User: The target is a BolA family transcriptional regulator from Gammaproteobacteria.

Target sequence: MNEIIIKNKIEEAIDCIDVQVMGDGYHFNVIVVAITFENLSRVRRQQLIYDIFAEEIKSGELHALSIKTLTPSEAAKV

Starting binder: QNPISRESGEKIWAAIKLFNSELEKMNPSEEQDDKIDALFQEMMQRFAALGQKGATDEELEEVVEELLRRFQ

Here is the predicted structure of the unmutated complex.
């Protein structure tokens, strides 16, 4: 797993305004900005992202993934 | 360090779903969003560490239960 693969999988599954992936090949920090989060609870946002990587988590290919999910208005405040 | 086995990875996935299911039942408010993010991040770090040593269902469920108690 690397940053490019993670970014591409998220962009394929979600119509994102922005996706940033940072990591060292072992631990990855992800920020996703998408309109689709506007009507989702934080738990449902987490579920949506982790479901994309179900097989990689099950196989052990993805070890540590920290995610931050933002709406466009939430992202504008940073 | 050590790769996580498929056996451990499948247990970790099941524990993630358990945590999310139980947390959703608590119907958390938006004011708790930052707390939810922090707990999830801690959970995933602890799951990765356990997976490298060969996670058991019992170990993963104890983490989930601890974090759910801390949330409430």

Model: All structures and effects here come from computational prediction, with no binding measurements behind them.

User: The binder's Q1, in a loop, grazes the target's Y26. Tell me whether Q to N at position 1 affects binding.

Model: It doesn't appear to in the prediction. The shorter amide rests against Y26, apparently to little effect, so the starting binder remains the running best.

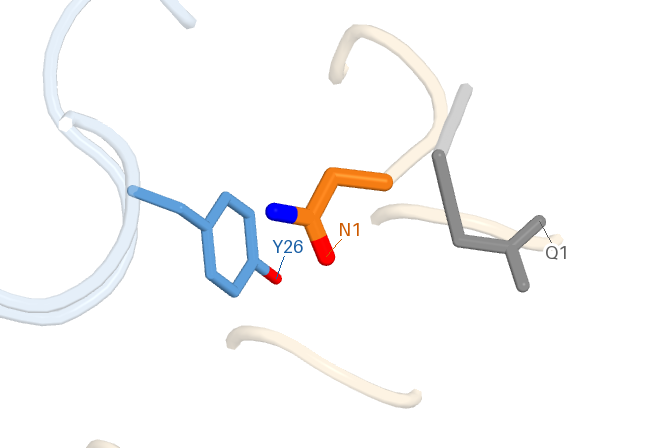
Q to N at position 1 near Y26, with the old side chain gray, the new one orange and target residues blue. These views use one predicted model apiece and draw its polar contacts as dashes; the description keeps to bonds found in a majority of the models.

User: In the binder's first helix, E10 lies against the target's K58. Suppose E to Q at position 10 were present. Would the binder be poorer?

Model: No, it is predicted to be about as good as before. Q10 only brushes K58, suggesting that neither the contact nor the negative charge matters much. E10 stays.

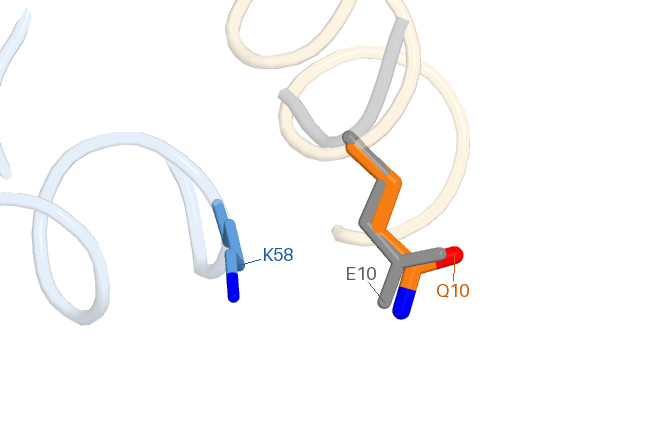
E to Q at position 10, with target K58.

User: M44, in the binder's second helix, touches the target's Y50. Where does a candidate with M to Y at position 44 stand against the running best?

Model: Level with it, as modelled, so M44 stays. The ring reaches the target's Y50, I57, H63, A64 and L65, but losses elsewhere, including binder Q52's hydrogen bond to target Y26, may offset the wider contact.

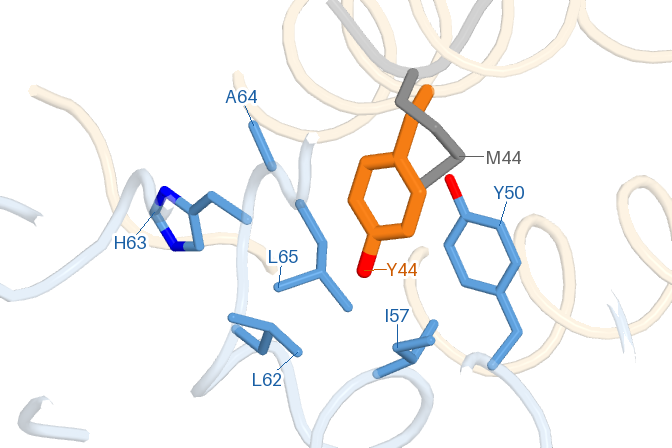
M to Y at position 44, with target Y50, I57 and L62 through L65.

User: The binder's R6, in the first helix, leans on the target's S59. Does R to Y at position 6 sacrifice binding strength?

Model: Yes, predicted strength falls, and the mutation is dropped. Y6 touches the target's K58 as well as S59, so the contacts don't explain the loss.

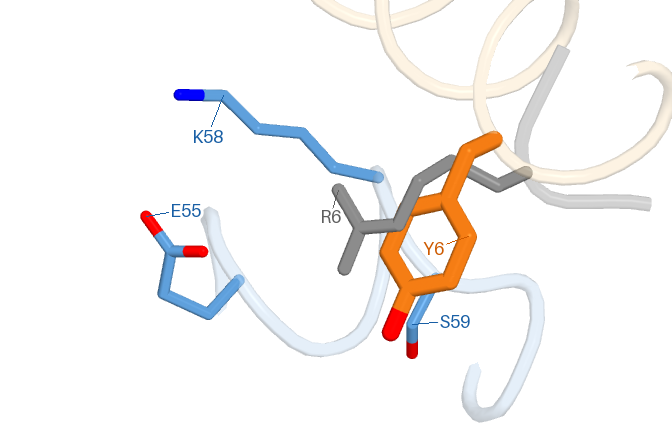
R to Y at position 6, with target E55, K58 and S59.

User: W13, in the same helix, spans the target's Y50, D51, A54, I57 and K58. Can W to L at position 13 be regarded as beneficial?

Model: No, it is predicted to be detrimental, so W13 stays. Leucine loses Y50 and D51, and the binder's I16 comes away from I57. This helical patch probably needs the broad indole ring to cover it.

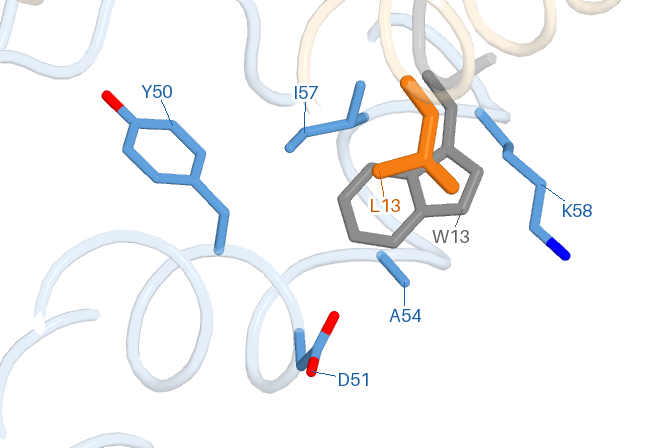
W to L at position 13, with target Y50, D51, A54, I57 and K58.

User: D33, in the binder's second helix, forms a salt bridge with the target's R42. Tell me whether D to E at position 33 affects binding.

Model: It seems to: modelled binding weakens, and the candidate is set aside. The bridge survives, but the longer side chain brings its negative charge near the target's E74, which likely repels it. The binder's I36 also loses touch with R42.

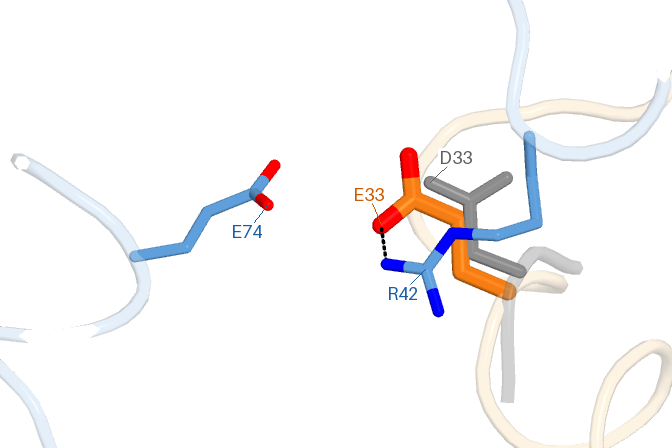
D to E at position 33, with target R42 and E74.

User: Suppose that same bridging residue changed from D to N at position 33. Would the binder be poorer?

Model: No, it is predicted to be better, and this candidate becomes the running best. N33 lies against the target's R42 without a salt bridge. Shedding negative charge near the target's E74 may be worth more than the bridge. Binder E24 also gains a hydrogen bond to target S41, but it does so with E33 too, so that alone is an unlikely explanation.

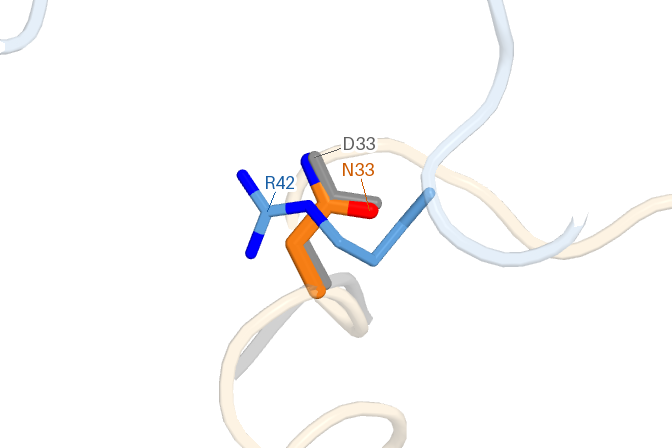
D to N at position 33, with target R42.

User: Q52, in the binder's second helix, now just skims the target's H63. Where does Q to R at position 52 stand?

Model: Level with the running best in predicted binding. Arginine settles against H63, seemingly adding little, and is not carried forward.

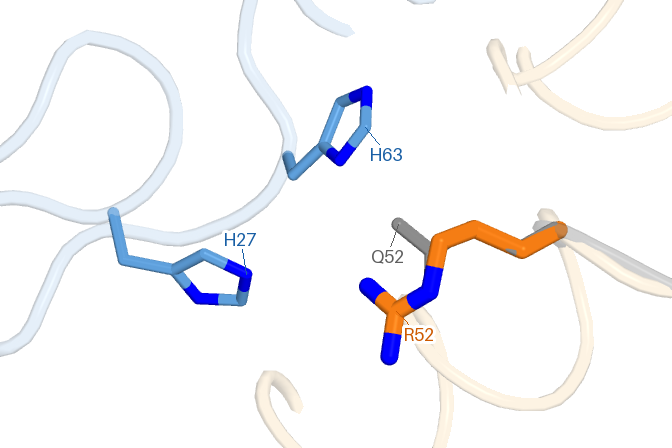
Q to R at position 52, with target H27 and H63.

User: N20, in the binder's first helix, contacts the target's Q47. Does N to A at position 20 sacrifice strength?

Model: No, computed strength improves, and A20 joins N33 in the running best. Alanine keeps the Q47 contact, while the binder's I16, E24 and Q45 gain contacts with the target's Y50, V43 and H27, respectively. A small, helix-favoring residue may let the surfaces fit more closely.

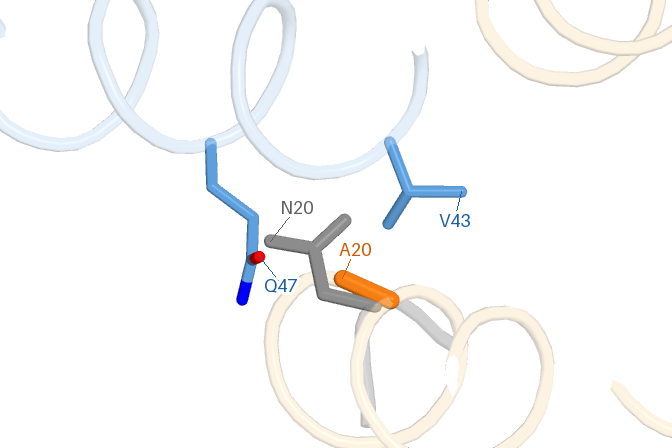
N to A at position 20, with target V43 and Q47.

User: D37, in the binder's second helix, makes a salt bridge to the target's R42 and a hydrogen bond to its Q46. Is D to V at position 37 beneficial?

Model: No, it is detrimental in the prediction, so D37 stays. Valine only grazes the target's Q46, S66 and I67. Being nonpolar, it can replace neither bond, which probably accounts for the loss.

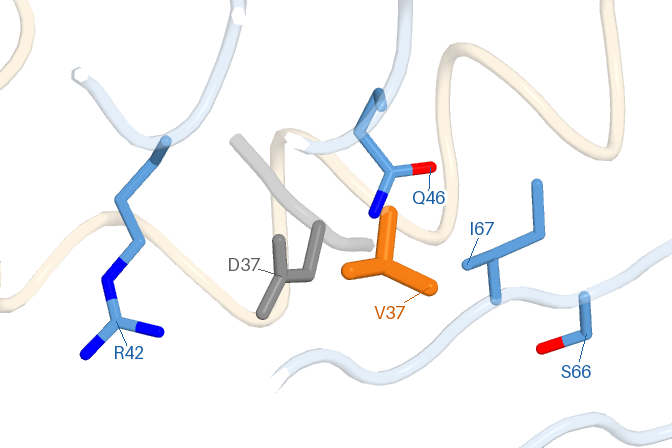
D to V at position 37, with target R42, Q46, S66 and I67.

User: K17, in the binder's first helix, pairs its charge with the target's D51. Tell me whether K to S at position 17 affects binding.

Model: It isn't predicted to. Serine gives up the salt bridge and scarcely reaches the target's Q47, so the bridge looks dispensable. With nothing gained, K17 is kept.

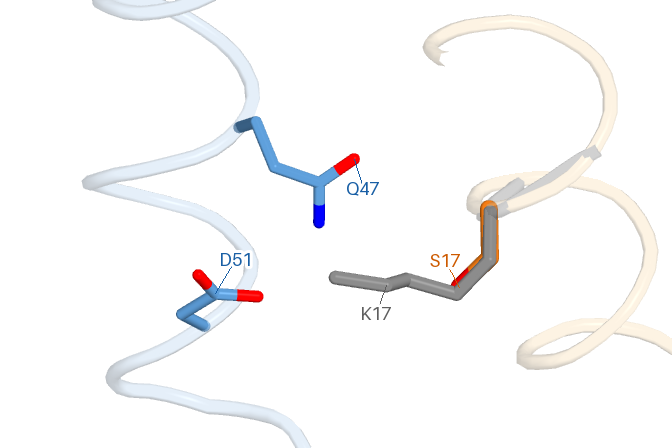
K to S at position 17, with target Q47 and D51.

User: E24, in that helix, touches the target's V43, hydrogen-bonds to S41 and forms a salt bridge with R44. Would E to F at position 24 make a poorer binder?

Model: No, one expected to bind about as well. The ring lies against V43 and R44, perhaps making up in packing for the lost polar bonds. E24 stays.

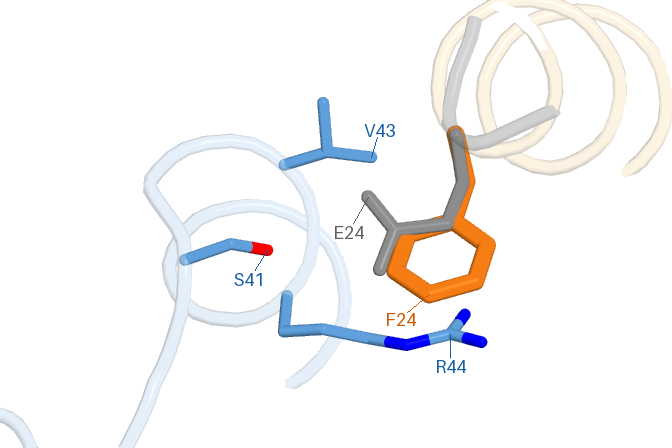
E to F at position 24, with target S41, V43 and R44.

User: The binder's E10 still rests on the target's K58. Where does E to G at position 10 stand?

Model: Level with the running best, by the prediction, and it is not adopted. Glycine hardly meets K58, again suggesting that this side chain contributes little.

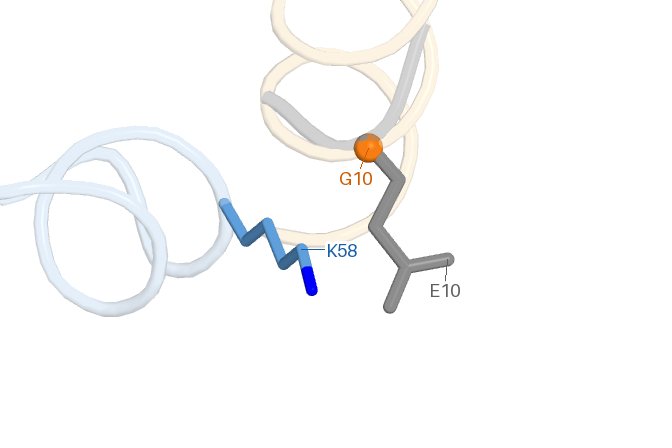
E to G at position 10, with target K58.

User: G9, in the binder's first helix, makes only faint contact with the target's I57 and K58. Does G to Y at position 9 sacrifice strength?

Model: Yes, predicted strength falls sharply, so G9 stays. Tyrosine presses on the target's A54 and K58, the binder shifts position, and its I4 leaves the target's G60 and H63. The original fit likely has no room for a ring.

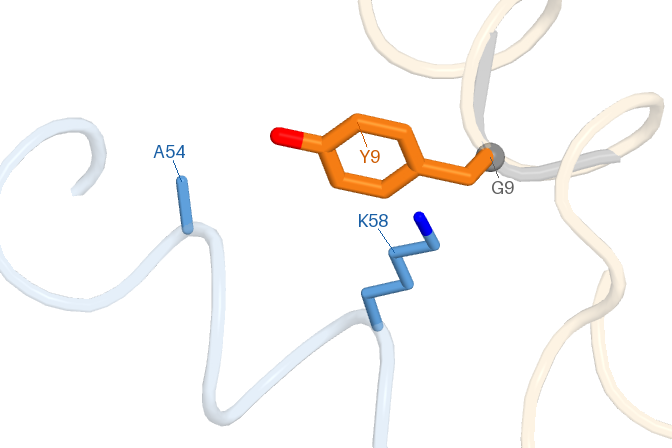
G to Y at position 9, with target A54 and K58 and the old binder overlaid on the new pose.

User: The binder's M44 still sits against the target's Y50. Can M to S at position 44 be regarded as beneficial?

Model: Yes, it is predicted to help, and S44 enters the running best. Serine touches the target's A64 and hydrogen-bonds to the backbone of L65, while the binder's M43 takes over contact with Y50. A small hydroxyl that bonds to this strand may suit it better than the bulk of methionine or tyrosine.

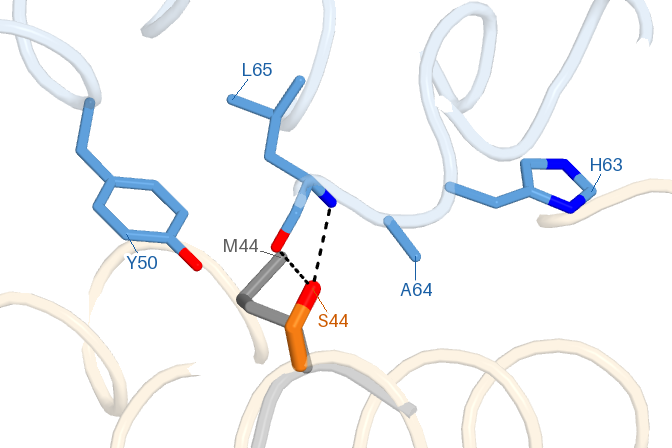
M to S at position 44, with target Y50, H63, A64 and L65.

User: The binder's G9 still brushes the target's I57 and K58. Tell me whether G to Q at position 9 affects binding.

Model: It seems to: computed binding weakens, and glycine is kept. Glutamine contacts the target's K58 and G60, while the binder's I4 loses G60. As with tyrosine, crowding is the likely cause.

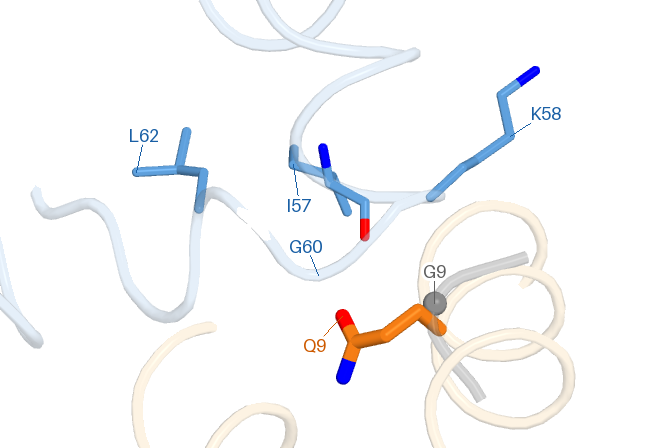
G to Q at position 9, with target I57, K58, G60 and L62.

User: Which candidate is best overall?

Model: The one combining D to N at position 33, N to A at position 20 and M to S at position 44. It is predicted to bind far better than the starting binder, with a confidently modelled interface.

Final sequence: QNPISRESGEKIWAAIKLFASELEKMNPSEEQNDKIDALFQEMSQRFAALGQKGATDEELEEVVEELLRRFQ

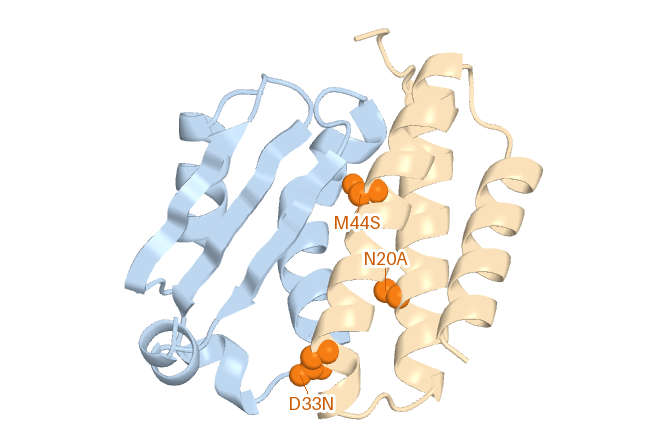
The final complex, with the target pale blue, the binder pale orange and the mutated side chains as orange spheres.

User: What does this target want from a binder?

Model: The predictions favor a broad aromatic residue at binder position 13, covering the target's helix from Y50 to K58, and aspartate at 37 to engage its R42 and Q46. They also favor a small residue at 20 against the target's Q47, a neutral amide at 33 beside R42, and a small hydrogen-bonding side chain at 44 for the L65 backbone. The binder's I4, I16, L23, I36, F40 and M43 supply hydrophobic contacts, though no mutation tests them.

Binder positions 1, 10, 17, 24 and 52 tolerate the substitutions tried. The predictions argue against replacing glycine with bulk at 9, and against tyrosine at 6, leucine at 13, negative charge at 33 and valine at 37.